Student: An arginine on a helix of the target, a bacterial nucleotidyltransferase, sits among the light-chain loops of an antibody Fv. How does the starting design hold it and the surrounding surface?

The target sequence is: MSIDMERLAEICRRYQVRELALFGSVLRDDFSADSDVDVLVEFEPEAFVGLVHLGHLQEDLERVVGRRVDLVPKRGLKLFVRDTVLAEAEVIYAVSH

The starting design is: VH: DVQLQESGPSLVKPSQTLSLTCSVTGDSVTRIFWSWIRKFPGNRLEYMGYVSSDGRTSYNPSLKSRISITRDTSKNQYYLDLNSVTTEDTATYYCANLVSDYWGQGTLVTVSA VL: DIVLTQSPATLSVTPGNSVSLSCRASQSVREFLHWYQQKSHESPRLLIKFASELESGIPSRFSGSGSGTDFTLSINSVETEDFGMYFCQQSYRDLITFGGGTKLEIK

This is the structural model for those sequences.
């Protein structure tokens, strides 16, 4: 899987993303041609984030990644998996101040 | 390719409920969110609301007490119910996914005694 | 609610000439402003997304500019197929709103 990192960064800036990370099967040996890419997102505090914002971001990310993306906001992680997901996540975009 | 098709009555009497169906082929109603939009005589467009991939809804506040958007994932359909209609609800109704720019062909609903 | 005000309401043009359509937002929508065309008896069609990105399959004579509150759709060398309604739409907030439209008609 090859990702255009310049386009990714442009998309992240547009949607006010502070941090974007991969997690789940994309980081493991069980990732297949049919697997969705699990993506964890954290937004800037001032961002207006509703379902329209998330849906547009997910579609733009799918075009860059070339696969279906399962976009998950950090605040949307269930408590019983949050620590595990955060520990395994691999950051692919982060805002430097 | 994705297709959206509106169906339902073309004539509804005042005070009744307007009920429309959007049939979706080529994509799943569980994917993102799916919207209803209407165009009044005089070409004014109004966003009515959506149902999200997980079944949550968000409605235009001007319609909040009268509108319901639901879905049936087994039929790959989603629905509009608009209660207590008046002649001011006469419009062409569209189902749409604005993220991917998919629109149904539109169905004119006339509210008349 | 974010109000989008389009001007002019009607624009008459001779084919071959160029035009610009205006959309003004009541508060900043950053770049989350999109342009649609709707011809008689057709559904809307996306022309420009995110203020300036031309949608796939749309002729290059269409272009968009602006950010924040002031946006412009430009059509270079209008063709007879371009006549119809043009709407701006914002997606910055979950309550999506449309402009009142500009009718582009033959002079």
């Amino acid at each position: 899987m090859s990702i255009d990192m310049e386009r990714l960064a442009e998309i992240c800036r547009r949607y006010q993303v502070r941090e974007l990370a991969l997690f789940g099967s994309v980081l493991r040996d069980d990732f297949s041609a049919d697997s969705d890419v699990d993506v964890l997102v954290e937004f800037e505090p001032e961002a207006f984030v509703g379902l329209v914002h998330l849906g547009h971001l997910q579609e733009d990310l799918e075009r860059v990644v070339g696969r279906r993306v399962d976009l998950v906001p950090k605040r949307g992680l269930k408590l019983f998996v949050r620590d595990t997901v955060l520990a395994e996540a691999e950051v692919i975009y982060a805002v430097s101040h | 390719d994705v297709q959206l098709q509106e169906s339902g009555p073309s004539l509804v009497k005042p005070s009744q409920t307007l009920s429309l169906t959007c049939s979706v082929t080529g994509d799943s109603v569980t994917r993102i969110f799916w919207s209803w939009i209407r165009k009044f005589p005089g070409n004014r467009l109004e966003y009515m609301g959506y149902v999200s991939s997980d079944g949550r809804t968000s409605y235009n506040p001007s319609l909040k007490s009268r509108i319901s958007i639901t879905r049936d994932t087994s039929k790959n359909q989603y629905y509009l119910d608009l209660n207590s209609v008046t002649t001011e609800d006469t419009a062409t109704y569209y189902c749409a996914n604005l993220v991917s720019d998919y629109w149904g062909q539109g169905t004119l609903v006339t509210v008349s005694a | 609610d974010i109000v989008l005000t389009q001007s002019p309401a009607t624009l008459s043009v001779t084919p071959g000439n160029s035009v610009s359509l205006s959309c003004r937002a009541s508060q900043s929508v950053r770049e989350f402003l999109h342009w649609y065309q709707q011809k008689s008896h057709e559904s809307p069609r996306l022309l420009i997304k995110f203020a300036s990105e031309l949608e796939s399959g749309i002729p290059s004579r269409f272009s968009g500019s602006g950010s924040g509150t002031d946006f412009t759709l430009s059509i270079n060398s209008v063709e007879t197929e371009d006549f119809g309604m043009y709407f701006c739409q914002q997606s910055y907030r979950d309550l999506i709103t449309f402009g009142g439209g500009t009718k582009l008609e033959i002079k």

Tutor: That arginine, R14, forms salt bridges with L:E31 and L:E53 and lies against L:F32 and L:F50. Elsewhere, the antibody covers hydrophobic F48, L51 and V52. The prefixes H: and L: mark heavy- and light-chain residues, numbered sequentially along each chain; unprefixed residues, such as histidine H56, are the target's. Every structure and outcome here is computed, not measured.

Student: Can F to W at position L:32 be regarded as beneficial for engaging the target?

Tutor: The phenylalanine, in CDR-L1, touches R14, Y15 and H53. The swap is predicted to be detrimental. Tryptophan trades R14 for H56, and although new hydrogen bonds reach H53, those to the backbones of R14 and V52 disappear. The larger ring may shift its neighbours.

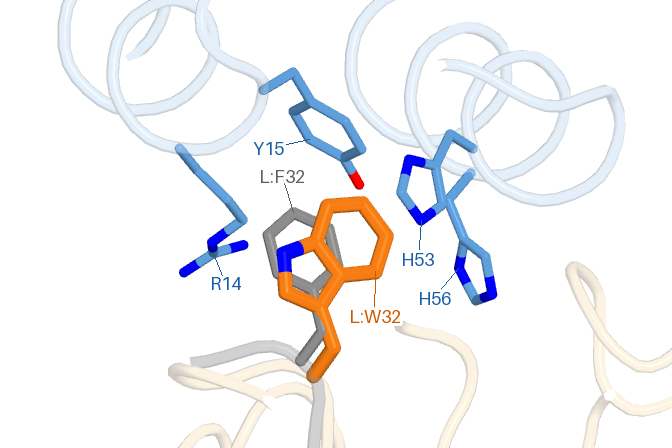
F to W at position L:32 near R14, Y15, H53 and H56, with the old side chain gray, the new one orange and target residues blue. Each close-up shows one of several predicted models, with close polar atoms joined by dashes; the text follows the consensus of the predictions, so the two can differ.

Student: Is V to G at position H:99 harmful or helpful?

Tutor: This CDR-H3 valine rests on G55, H56 and E59 along a target helix. Harmful, the predictions suggest. Glycine's backbone hydrogen-bonds to R63, but that probably cannot replace a side chain's packing.

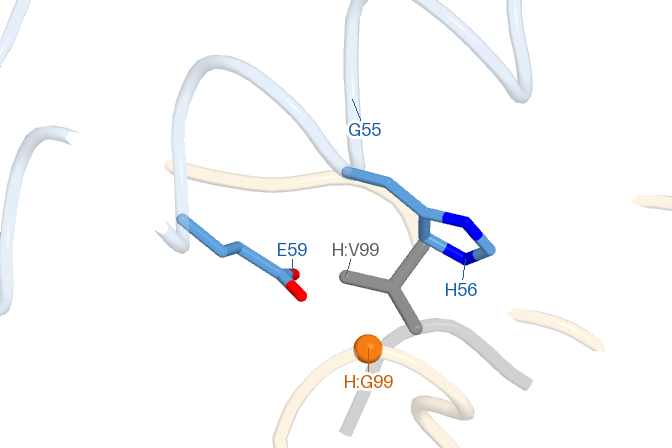
V to G at position H:99, with G55, H56 and E59.

Student: Is R to F at position L:93 an upgrade or a downgrade for binding?

Tutor: The arginine, in CDR-L3, lies against F48 in a target loop. Neither; it is modelled as a sideways move. Phenylalanine keeps that contact, so the charge seems dispensable. The starting sequence remains the working design.

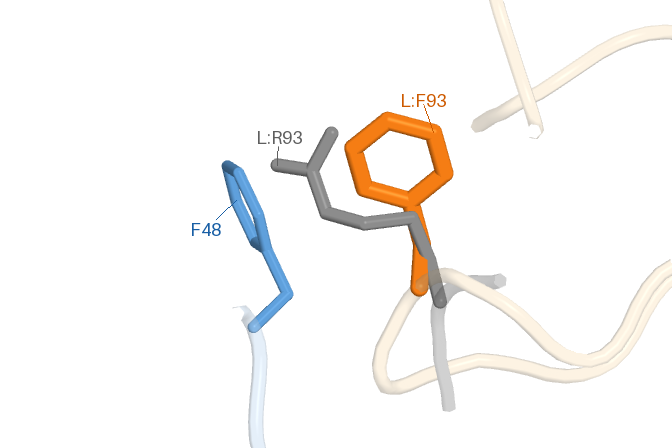
R to F at position L:93, beside F48.

Student: What happens with V to I at position H:99 plus S to R at position H:100?

Tutor: The valine covers G55, H56 and E59, while the serine only grazes E59. Predicted binding improves, and this becomes the working design. Isoleucine retains valine's contacts, and arginine lies along E59 and forms a salt bridge with it. H56 also gains packing from L:F32 and L:S91, plus a hydrogen bond from that serine. Fuller packing and charge pairing may both contribute, but this design cannot separate them.

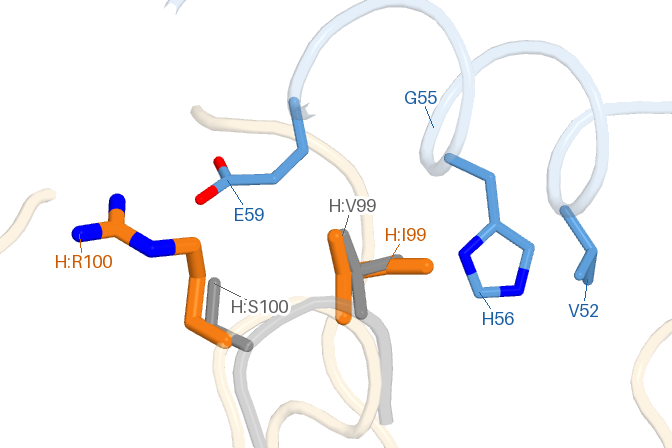
V to I at position H:99 and S to R at position H:100, with V52, G55, H56 and E59.

Student: Can Y to T at position L:92, with D to Y at position L:94, be considered beneficial?

Tutor: The tyrosine brushes Q16 and F48; the aspartate sits against G50 and hydrogen-bonds to the V52 backbone. No, the pair is predicted to be highly detrimental. No reliable bound arrangement emerges, so there are no new contacts to describe. A bulky ring may fit poorly where aspartate meets the backbone, though either swap could be responsible.

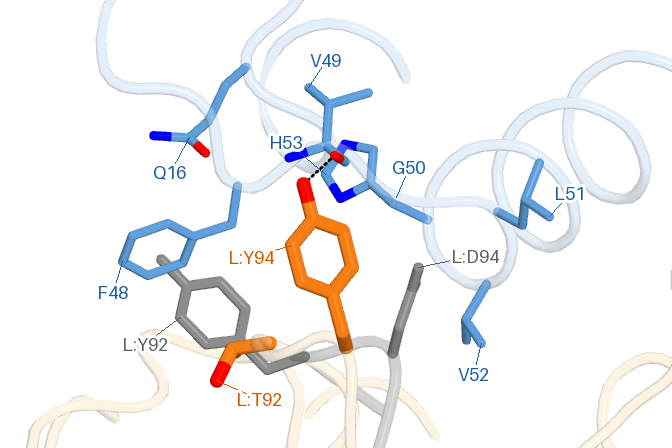
Y to T at position L:92 and D to Y at position L:94, with Q16, F48, G50 and V52.

Student: Does S to K at position H:52 help or harm?

Tutor: This CDR-H2 serine just reaches L51. It harms predicted binding greatly. Lysine presses against L51, but H:R56 loses that leucine, and L:F32 and L:F50 lose H56. A long, charged side chain beside a hydrophobic patch may disturb how the whole antibody sits.

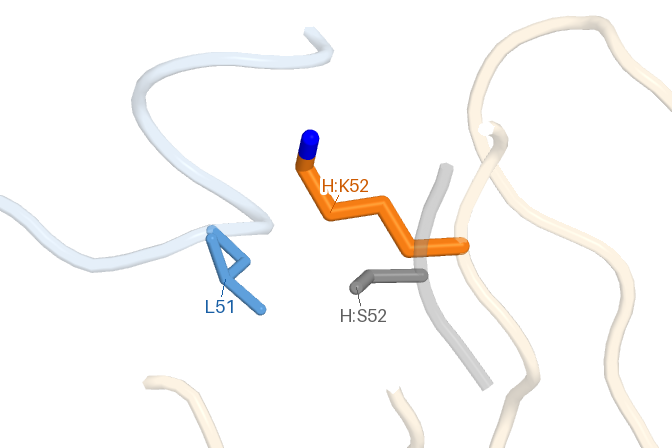
S to K at position H:52, beside L51.

Student: Is S to T at position L:91 an upgrade or a downgrade?

Tutor: The serine, in CDR-L3, nestles against H56 and hydrogen-bonds to it. A downgrade, as computed. Threonine touches V52 and H56 without that bond, and L:F32 and L:F50 part from H56. The added methyl group probably crowds the histidine's surroundings.

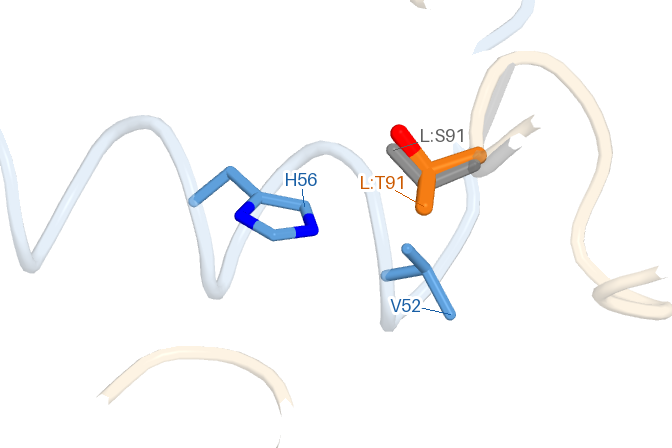
S to T at position L:91, with V52 and H56.

Student: What happens when the binder carries R to L at position L:93 and D to N at position L:94?

Tutor: The arginine meets F48, and the aspartate meets G50 and the V52 backbone. Binding is expected to deteriorate. Leucine keeps F48, while asparagine leaves G50 for F48 and bonds to the L51 backbone instead. A carboxylate may suit the backbone amides at the start of this helix better, but the swaps are not separated.

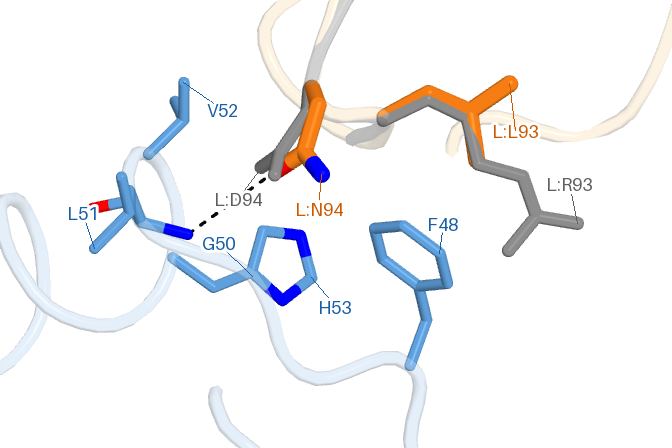
R to L at position L:93 and D to N at position L:94, with F48, G50, L51 and V52.

Student: Can I to G at position H:99 be regarded as beneficial?

Tutor: The isoleucine spans G55, H56 and E59. No, it is strongly detrimental in the predictions. Glycine hardly reaches H56, and neighbouring H:R100 loses its packing and salt bridge with E59. The branched side chain likely both fills space and steadies the loop.

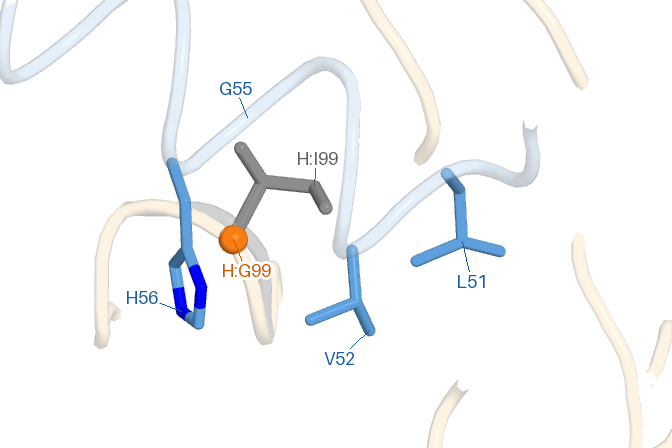
I to G at position H:99, with L51, V52, G55 and H56, the old binder overlaid on the new pose.

Student: Is R to M at position H:100, with R to Q at position L:93, harmful or helpful?

Tutor: The heavy-chain arginine pairs with E59, and the light-chain one leans on F48. Harmful, going by the predictions. Glutamine still touches F48, but methionine finds no lasting contact, and H:I99 loses G55. The missing salt bridge is a plausible cause, although glutamine may share the blame.

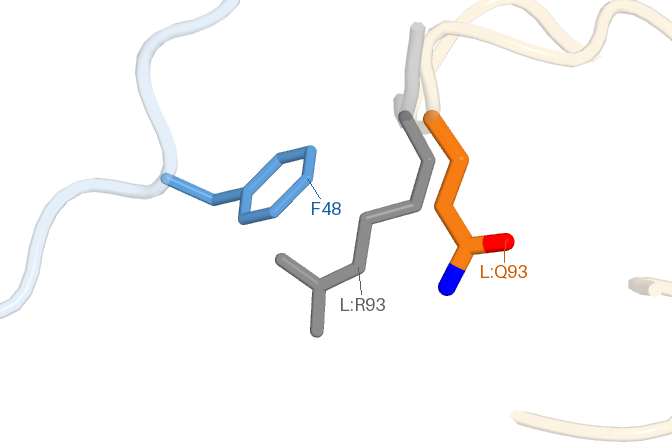
R to Q at position L:93, beside F48.

Student: Is the design with F to Y at position L:50 and R to Y at position L:93 an upgrade or a downgrade?

Tutor: The CDR-L2 phenylalanine contacts R14, Y15 and H56, and the arginine contacts F48. A large predicted downgrade. L:Y93 keeps F48. L:Y50 keeps R14 and Y15 and hydrogen-bonds to the latter, but loses H56, as do L:F32 and L:S91. Accommodating its hydroxyl may pull this cluster off the histidine, though neither swap is tested alone.

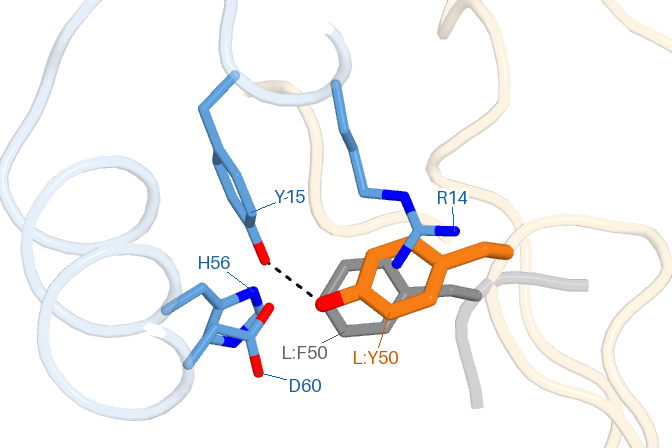
F to Y at position L:50, with R14, Y15, H56 and D60.

Student: What does R to F at position L:93 do in the current working design?

Tutor: The arginine still rests on F48. Predicted binding stays about level. Phenylalanine again takes over that contact, and L:Y92 gains a hydrogen bond to Q16. F48 seems to accept either a ring or arginine's long stem. The swap is not kept.

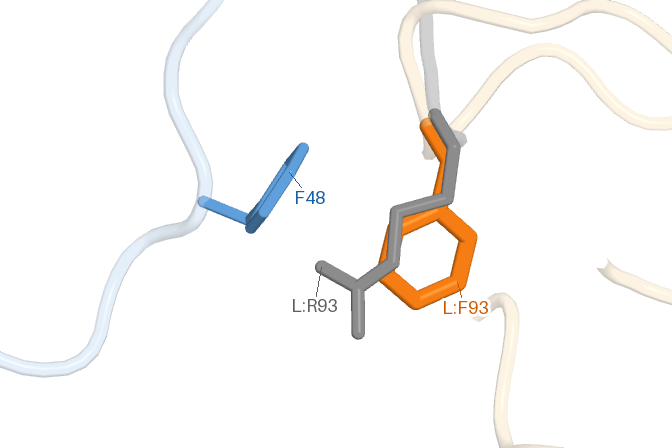
R to F at position L:93, next to F48.

Student: Can D to G at position H:101 be regarded as beneficial?

Tutor: This CDR-H3 aspartate has no persistent contact with the target. Yes, the swap is predicted to be beneficial, and it joins the working design. Glycine has no such contact either, although H:Y50 now reaches V52. The contacts explain little here. Perhaps glycine relaxes the loop, or removing a negative charge beside H:R100 favors its pairing with E59.

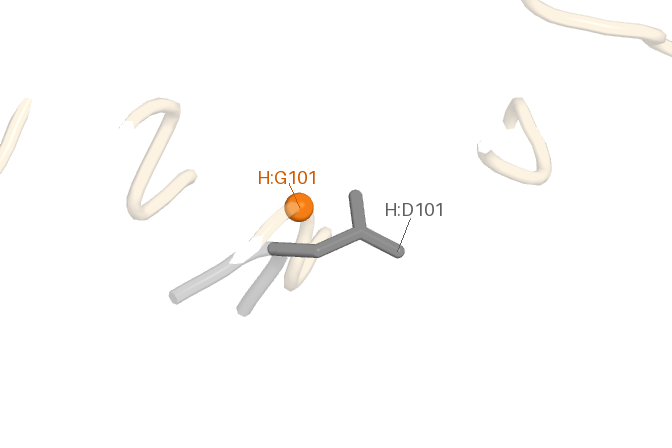
D to G at position H:101, with no target residue near enough to draw.

Student: Is R to Q at position H:31 harmful or helpful?

Tutor: This CDR-H1 arginine forms a salt bridge with E62 but also lies against positively charged R68. Neither, according to the predictions, so arginine stays. Glutamine gives up the bridge and only skims R68. Losing an attraction and a repulsion together may roughly cancel.

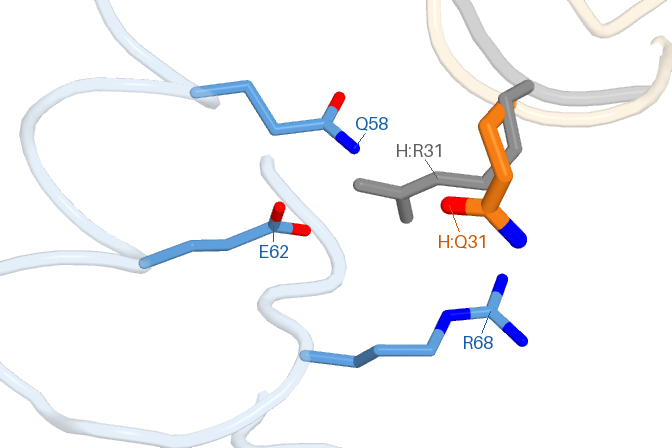
R to Q at position H:31, with Q58, E62 and R68.

Student: Is F to L at position H:33, with I to V at position L:96, an upgrade or a downgrade?

Tutor: Both original residues, from CDR-H1 and CDR-L3, press on V52. A downgrade, as modelled. Leucine touches L51 and V52, while the shorter valine has no consistent contact. Shrinking both side chains probably loosens the enclosure of V52, though their separate effects are unknown.

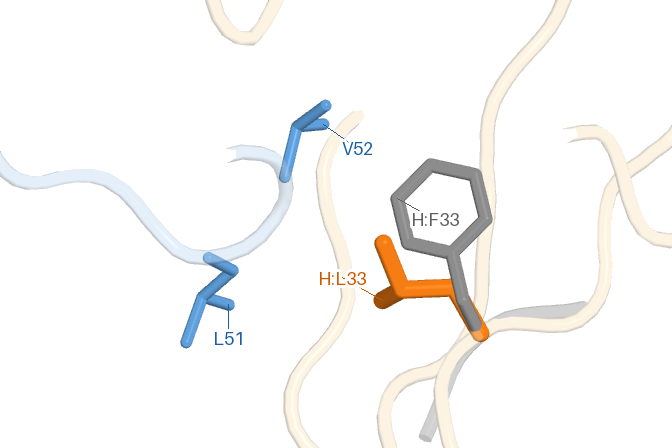
F to L at position H:33, with L51 and V52.

Student: What happens to binding with R to K at position H:100?

Tutor: The arginine lies along E59 in a salt bridge. Binding is expected to stay about level. Lysine preserves both the packing and the bridge, suggesting that either long, positive side chain serves. The working design keeps arginine.

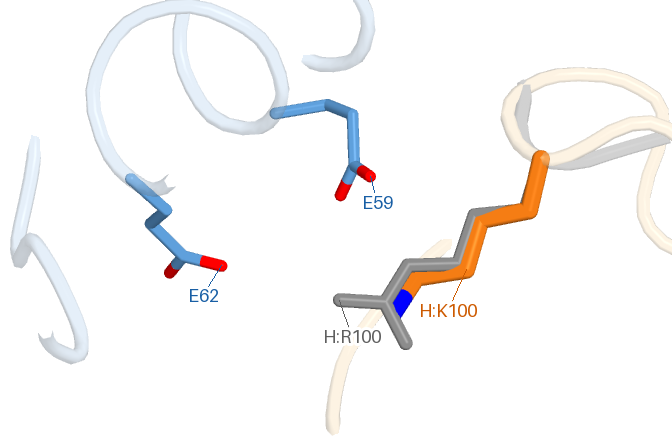
R to K at position H:100, with E59 and E62.

Student: Can I to L at position H:32, with I to G at position H:99, be considered beneficial?

Tutor: H:I32, in CDR-H1, touches G55, and H:I99 covers G55, H56 and E59. No, the computed effect is severely detrimental. Leucine moves to E59, while glycine only brushes H56, E59 and R63. H:R100 loses its packing on E59, and L:S91 its hydrogen bond to H56. Glycine alone already causes a large predicted loss, so it is the likely culprit; leucine's part is unclear.

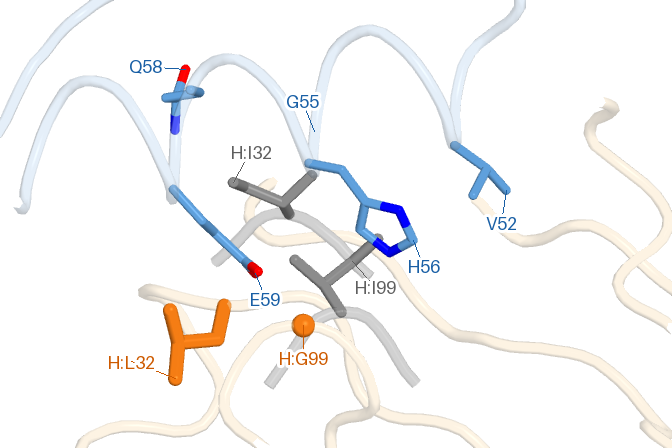
I to L at position H:32 and I to G at position H:99, with G55, H56 and E59.

Student: Which design comes out best overall?

Tutor: The one carrying V to I at position H:99, S to R at position H:100 and D to G at position H:101, all in CDR-H3. It is predicted to bind far better than the start, with a confidently modelled interface.

Its sequence is: VH: DVQLQESGPSLVKPSQTLSLTCSVTGDSVTRIFWSWIRKFPGNRLEYMGYVSSDGRTSYNPSLKSRISITRDTSKNQYYLDLNSVTTEDTATYYCANLIRGYWGQGTLVTVSA VL: DIVLTQSPATLSVTPGNSVSLSCRASQSVREFLHWYQQKSHESPRLLIKFASELESGIPSRFSGSGSGTDFTLSINSVETEDFGMYFCQQSYRDLITFGGGTKLEIK

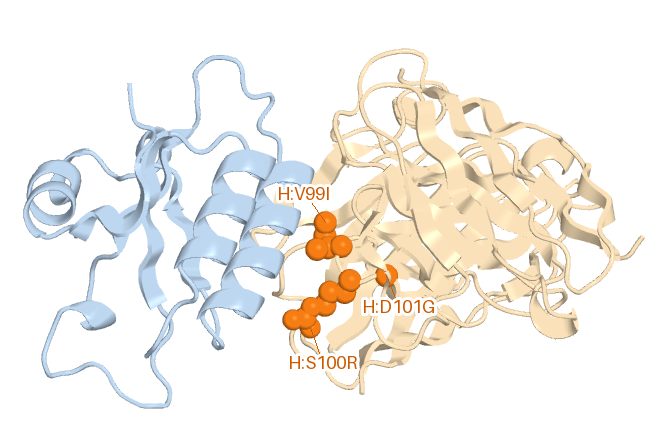
The whole final complex, with the target pale blue, the binder pale orange and side chains that differ from the start as orange spheres.

Student: What does this target want from a binder?

Tutor: Along the helix bearing G55, H56 and E59, the predictions favor a branched hydrophobic residue at H:99 and arginine or lysine at H:100, followed by glycine rather than aspartate at H:101. Around H56, they favor phenylalanines at L:32 and L:50 and a small hydrogen-bonding serine at L:91. Those rings also cover R14 and Y15, while L:E31 and L:E53 pair with R14, although no swap tests these acids.

At L51 and V52, the favored arrangement combines hydrophobic packing from H:F33, H:Y50 and L:I96 with backbone hydrogen bonds from L:D94, a conclusion drawn from contacts and paired swaps. There is more freedom at L:93, which accepts phenylalanine, and H:31, which accepts glutamine.

The predictions argue against glycine at H:99, lysine at H:52, extra bulk around H56 and, less certainly, an uncharged H:100. They favor preserving the fit around H56 over adding a hydrogen bond that disturbs it.